# Mutations at the interface of a minibinder and an ABM domain

The surface covered by this binder had two parts: a helical face bearing small side chains, a methionine and scattered charges, and beside it a proline-rich loop leading into a strand with backbone groups open to hydrogen bonding. It belonged to an ABM domain-containing protein from Actinomycetota. All structures and binding outcomes here were computed, and would take experiments to confirm.

Target sequence: MAKFVQIIEYTTTKEKRAEMDKLTDEWLAATEGKRTAGRAVSTSDRDKPNTYVDIIEFPSYDDAMKNNDMPETSEFAKKAGELSDGPPIFRNLDVMRTDED

Starting minibinder, 87 residues: ETLLEQLVALFNSTKDEEKKRHIVQYLIFLLKYNTDDLSPEDKAKVDKALRDTSLSNDEKFEILEEVLDDMGDGANEFIKKVLKRYQ

Folding the sequences together gives this model.
Amino acid sequence: MAKFVQIIEYTTTKEKRAEMDKLTDEWLAATEGKRTAGRAVSTSDRDKPNTYVDIIEFPSYDDAMKNNDMPETSEFAKKAGELSDGPPIFRNLDVMRTDED
Amino acid sequence: ETLLEQLVALFNSTKDEEKKRHIVQYLIFLLKYNTDDLSPEDKAKVDKALRDTSLSNDEKFEILEEVLDDMGDGANEFIKKVLKRYQ
Repeated sequence: MAKFVQIIEYTTTKEKRAEMDKLTDEWLAATEGKRTAGRAVSTSDRDKPNTYVDIIEFPSYDDAMKNNDMPETSEFAKKAGELSDGPPIFRNLDVMRTDED
Repeated sequence: ETLLEQLVALFNSTKDEEKKRHIVQYLIFLLKYNTDDLSPEDKAKVDKALRDTSLSNDEKFEILEEVLDDMGDGANEFIKKVLKRYQ
């Protein structure tokens, strides 16, 4: 059960966003079996053009930091930064309650 | 006057804590992921600014300023990005 959620908001063009999917596929392949990230949802903001929000679940803050320190994650973040039109905005969120259907 | 002095002036003139947080977060992102050239000591400073929740944005910025100063001219590309976005 996830205890920590990281939200990453960034802006980019539709074309560059499509390239982000290729980077995500590469990261998933490179980190299979060793990453600490759980469920991840990539979204497009319906009300803010060119604005995207990734929602990533982790077992804990410490696991998120371990994931972010992996060499494969550094490579992903570098390439993703080159595809972004501005700074990513991070929110580091401790899970208070989870309700599931 | 240096680019670092301009960045310090921008940060010190910023009154909005959320804007300060965004400046700090962008510096951390750039320094953690967009250079391979930090010393182990400077990497530890970036990681402390990232992870230590007891630090204010002002305290985090002071730590990051030390890293940027240590980088010398190598910091200029990162400082320019931050100035372009927030100045």

The binder's second helix supplied most of the starting interface, reaching from target I89 and F90 on the strand to N68 and D69 on the helical face. Its third helix met target M65 and D69, and its fifth rested on target P87.

## R85Y

Binder R85, in the fifth helix, lay against target P87. Compared with the starting design, the R85Y variant won on predicted affinity by a wide margin. The tyrosine covered target G86 as well as P87 and hydrogen-bonded to the backbone of target D85. A flat ring probably suited the shallow surface that glycine and proline present. The mutation was carried forward.

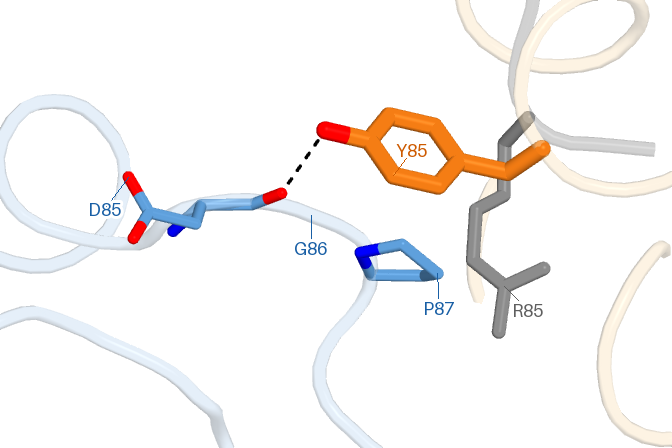
R85Y beside target D85, G86 and P87, with the old side chain gray, the new one orange and target residues blue. These views use one predicted model apiece and draw its polar contacts as dashes; the text counts only contacts that most of the models share.

## F29D

Binder F29, in the second helix, sat among target A77, G81, P88 and F90. The computed verdict on F29D was a large loss. Aspartate only grazed target P88 and F90, and binder Y26 lost its contact with P88. A short, charged side chain probably left this nonpolar hollow unfilled and was costly to strip of water.

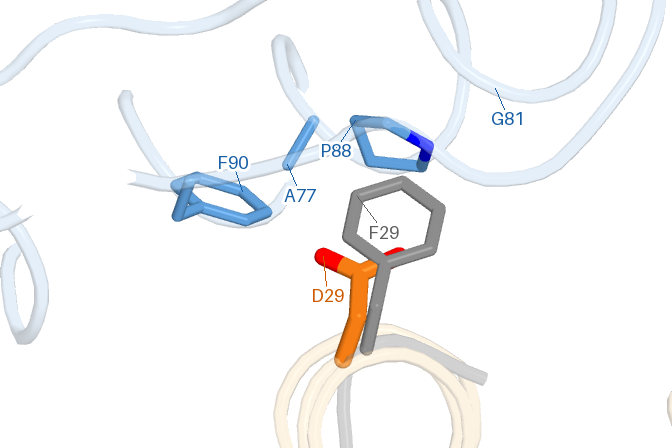
F29D among target A77, G81, P88 and F90.

## Q25W and Y86K

Binder Q25 leaned on target F90 and hydrogen-bonded to its backbone, while binder Y86 touched target P87. With Q25W and Y86K, predicted affinity fell steeply. The binder could not be placed reliably on the target, so there were no new contacts to explain the loss or divide the blame.

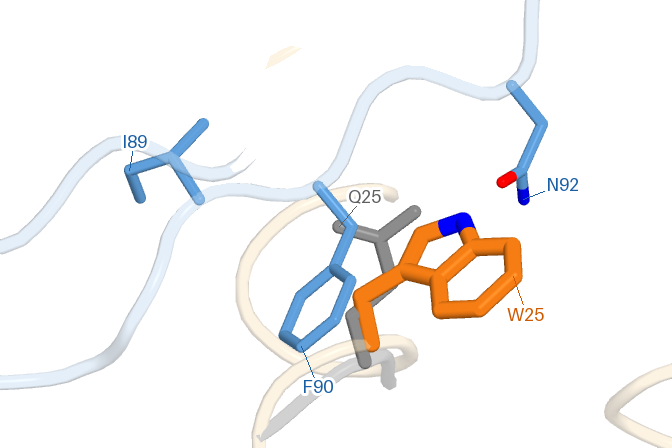
Q25W near target I89, F90 and N92.

## R21W

Binder R21, in the second helix, hydrogen-bonded to the backbone of target F90 but lay near the like charge of target R91. In the model, R21W appeared to leave the binder worse at binding. Tryptophan settled against target I89 and R91, but the backbone bond vanished, and binder Q25 also let go of F90. Those losses apparently outweighed any relief from repulsion.

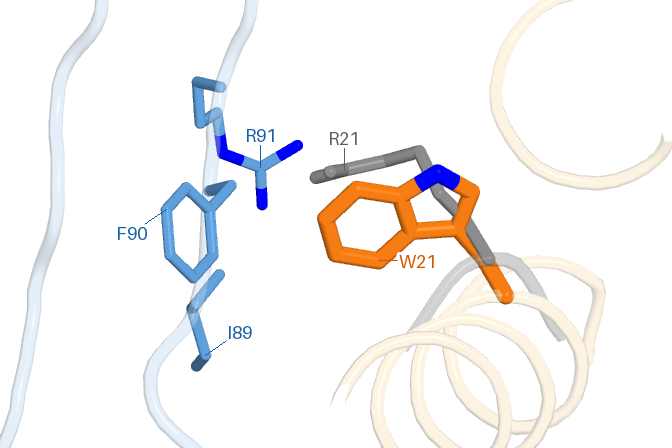
R21W beside target I89, F90 and R91.

## Q25W and Y85H

Binder Q25 and Y85 each bonded to target backbone, at F90 and D85 respectively. Against the best design so far, the variant with Q25W and Y85H lost heavily on predicted affinity. Tryptophan still touched target F90, and histidine target G86 and P87, but both hydrogen bonds were gone, as was the contact of binder Y26 with target P88. Ring packing seemed insufficient to compensate.

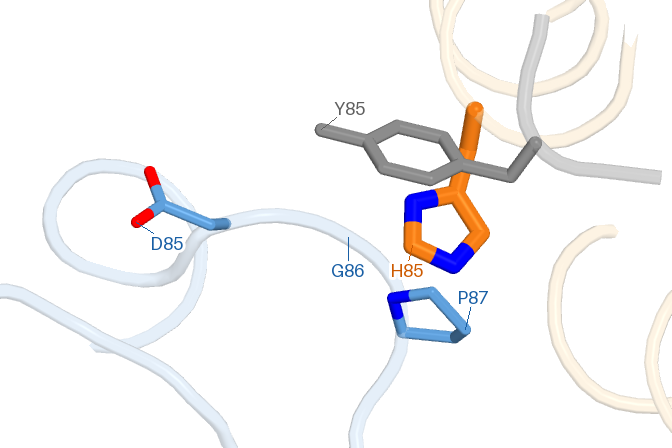
Y85H beside target D85, G86 and P87.

## F29W and K32N

Binder F29 filled the nonpolar hollow, and K32, a turn along the helix, formed a salt bridge with target D69. For F29W with K32N, the verdict was a predicted loss. Tryptophan kept the same neighbors, while asparagine merely brushed target N68, to which binder Y33 gained a hydrogen bond. The missing salt bridge was a plausible cause, though crowding by the larger ring could not be excluded.

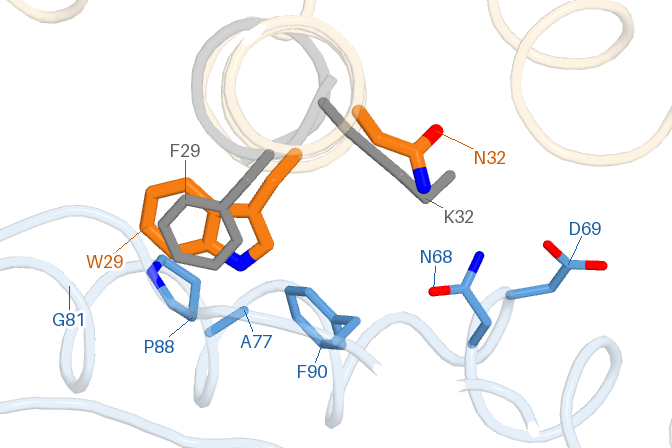
F29W and K32N with target N68, D69, A77, G81, P88 and F90.

## Q25F and L50F

Binder Q25 held target F90, whereas L50, in the third helix, scarcely reached target Y61. Q25F and L50F together brought a large drop in predicted affinity. Binder F50 gained contact with target M65, and binder R51 with target Y61, but F25 found no lasting partner and binder Y26 left target P88. Gains on the helical face probably could not repay the loosened hold on the strand and loop.

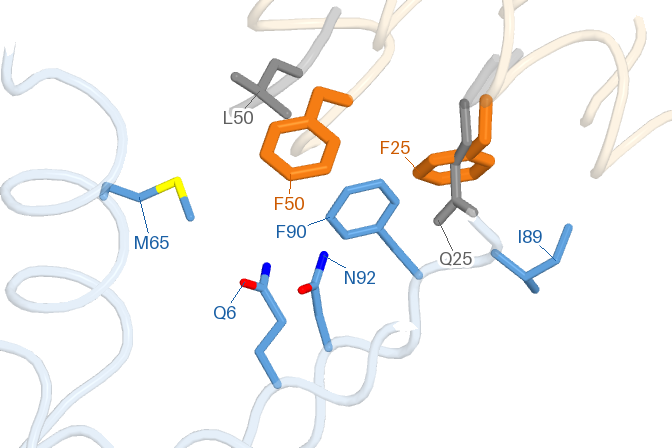
L50F and Q25F with target Q6, M65, I89, F90 and N92.

## Y85K and Y86L

Binder Y85 and Y86 both rested on target P87. As modelled, Y85K with Y86L left the binder much worse at binding. Lysine kept the bond to the backbone of target D85, but neither new side chain lay steadily against the proline. Binder F29 and L30 picked up target P87, and binder Y26 target I89. The loss despite these contacts suggested that the paired rings offered more than a hydrogen bond.

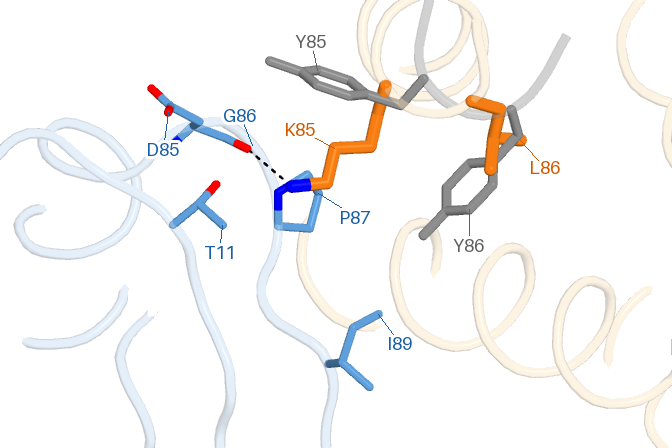
Y85K and Y86L with target T11, D85, G86, P87 and I89.

## K32H and Y86D

Binder K32 paired with target D69, and binder Y86 covered target P87. The variant with K32H and Y86D fell far behind the best design so far in predicted affinity. Histidine made only glancing contact with target N68 and D69, and aspartate made none that lasted. Histidine, shorter and mostly neutral, was probably a poor substitute for lysine, but the missing tyrosine ring may have mattered as much.

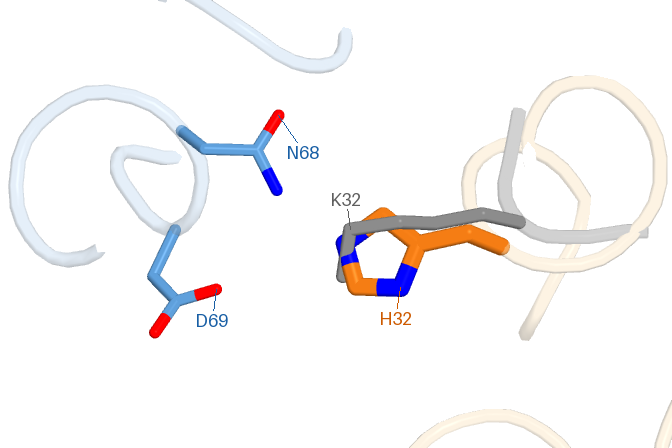
K32H beside target N68 and D69.

## E1M and L50Y

Binder E1 had no stable contact with the target, and L50 only skimmed target Y61. The computed verdict on E1M with L50Y was a gain. Methionine stayed off the interface, while tyrosine lay against target M65 and hydrogen-bonded to target N68. A ring with a polar tip suits such a mixed patch, making L50Y the likelier contributor, although it was not tested alone. Both mutations joined R85Y.

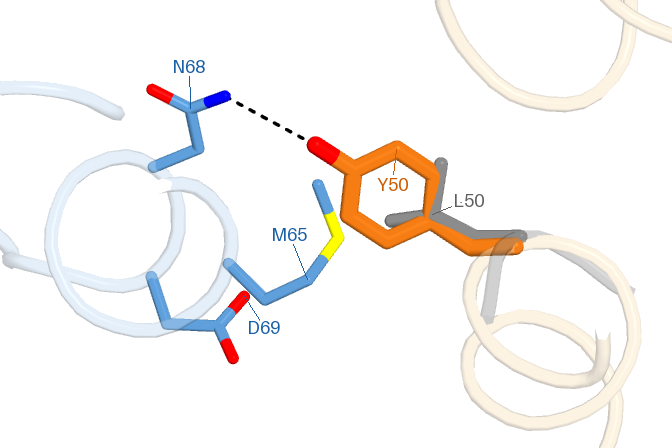
L50Y beside target M65, N68 and D69.

## Q25V and Y33R

Binder Q25 bonded to the backbone of target F90, while binder Y33 bonded to that of target N68 and lay across target S74 and A77. Q25V with Y33R sent predicted affinity sharply down. No dependable bound arrangement emerged, leaving the cause uncertain, though valine's side chain cannot hydrogen-bond as glutamine's does.

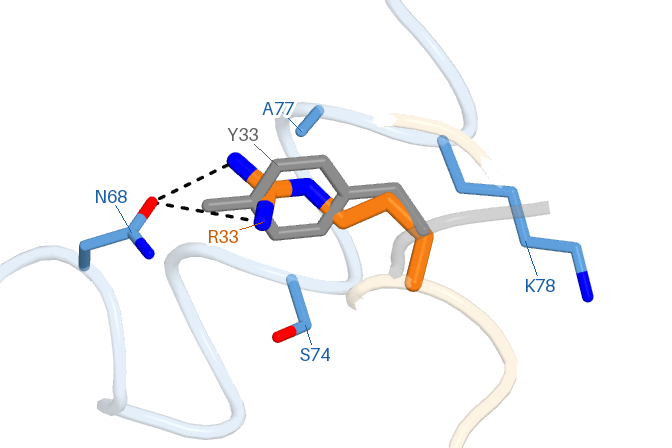
Y33R near target N68, S74, A77 and K78.

## F29L and Y33R

The rings of binder F29 and Y33 shared target A77, with F29 extending across the hollow. In the model, F29L with Y33R appeared to weaken binding. Leucine reached only target P88, and arginine touched only target K78, giving up the backbone bond to target N68. Thinner packing and neighboring positive charges may both have contributed.

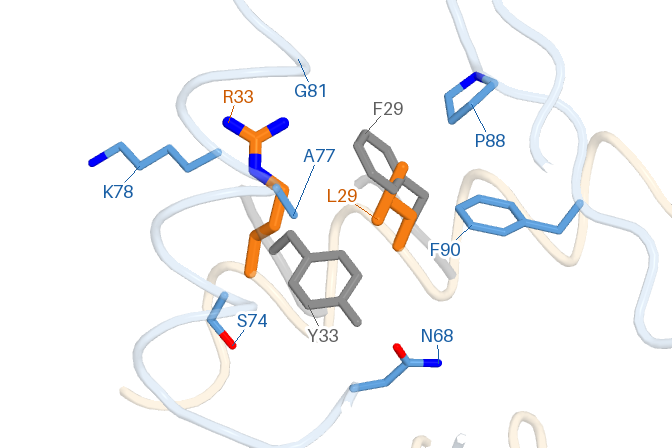
Y33R and F29L with target N68, S74, A77, K78, G81, P88 and F90.

## E18L and Y26I

In the binder's second helix, E18 formed a salt bridge with target R91, and Y26 covered target P87 and P88. Against the best design so far, E18L with Y26I lost by a wide margin on predicted affinity. The complex was too uncertain for contacts to be read. Removing either the charge or the ring could have been responsible.

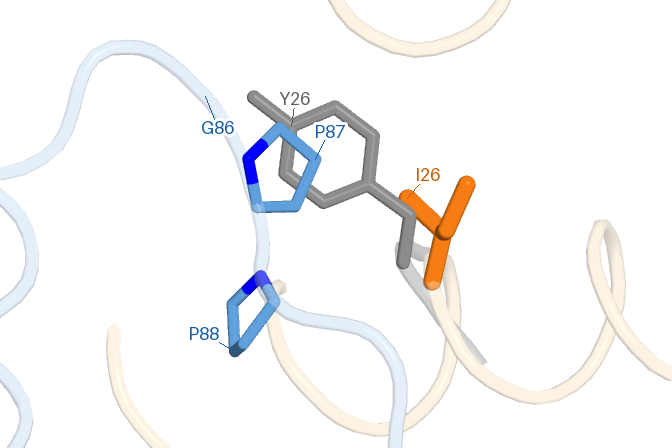
Y26I near target G86, P87 and P88.

## F29L and R51L

Binder F29 occupied the hollow, while binder R51 touched target M65, made a backbone hydrogen bond with target Y61 and paired with target D69. The verdict on F29L with R51L was a large predicted loss. L29 retained only target P88, L51 retained only target M65, and binder Y26 slipped off P88. The leucines probably supplied too little bulk at one site and none of the needed polarity at the other.

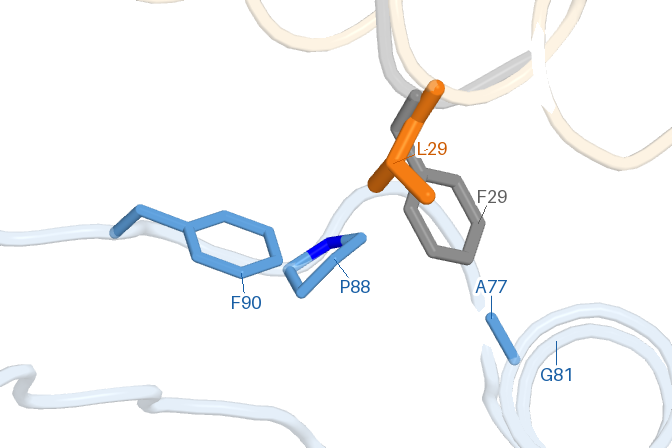
F29L among target A77, G81, P88 and F90.

## N34Y and R51K

Binder N34, in the loop after the second helix, hardly met target K78, and binder R51 engaged target Y61, M65 and D69. With N34Y and R51K, predicted affinity rose. Tyrosine lay along target K78 and E82 and hydrogen-bonded to their backbone, while lysine preserved arginine's interactions. The added contacts pointed to N34Y, but the pairing left the credit unresolved. Both mutations were carried forward.

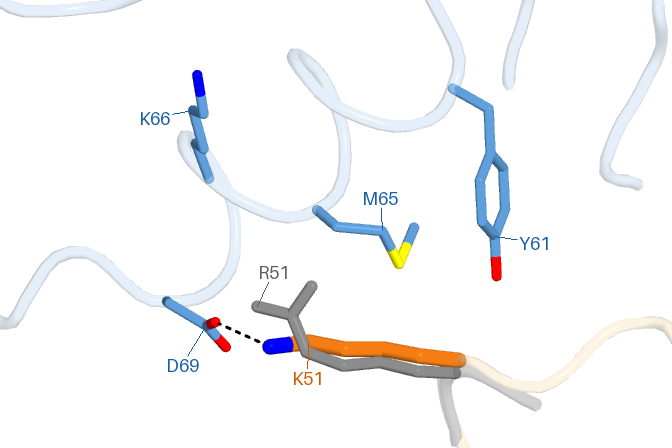
R51K beside target Y61, M65, K66 and D69.

## Q25N

Binder Q25 still touched target F90 and bonded to its backbone. In the model, Q25N appeared to leave the binder worse at binding. Asparagine barely reached F90 and lost the bond. Binder Y85 touched target D85 and regained its backbone bond there, which had lapsed in the best design so far. The same amide, on a side chain one carbon shorter, apparently could not span the gap to the strand.

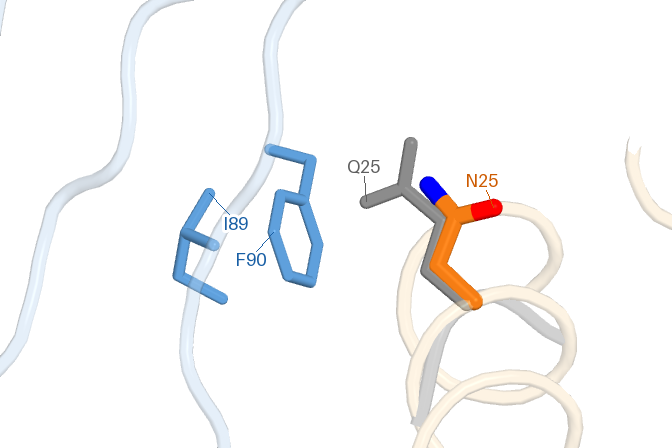
Q25N beside target I89 and F90.

## What the target wants from a binder

The best design overall carried E1M, N34Y, L50Y, R51K and R85Y. It was predicted to bind far better than the start, through a confidently modelled interface.

Final sequence: MTLLEQLVALFNSTKDEEKKRHIVQYLIFLLKYYTDDLSPEDKAKVDKAYKDTSLSNDEKFEILEEVLDDMGDGANEFIKKVLKYYQ

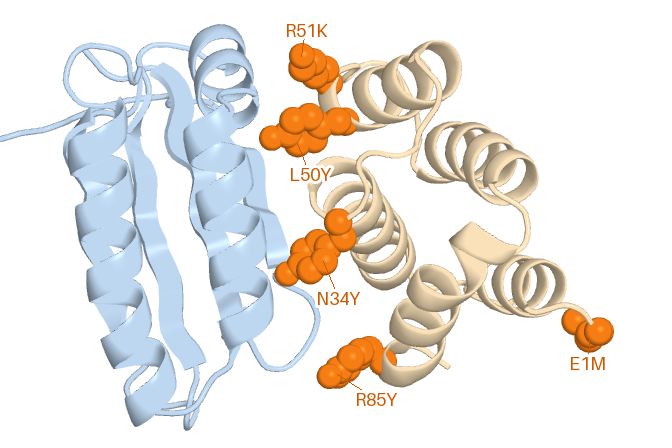
The final complex, with the target pale blue, the binder pale orange and side chains that differ from the start as orange spheres.

Along the target's strand, the predictions favored long polar side chains, binder R21 and Q25, that reached the backbone of target F90. In the adjoining hollow they favored phenylalanine at binder position 29, and over the glycine and prolines of the loop, tyrosines at 26, 85 and 86. On the helical face they favored tyrosines at binder positions 33, 34 and 50, each combining packing with hydrogen bonding, and positive charges at 32 and 51 facing target D69.

Single mutations supported the preferences at binder positions 21, 25, 29 and 85, while the rest were inferred from pairs. The predictions disfavored an acid in the hollow, a shortened side chain at 25, the loss of rings or salt bridges, and hydrophobic bulk added at the price of a hydrogen bond to the strand.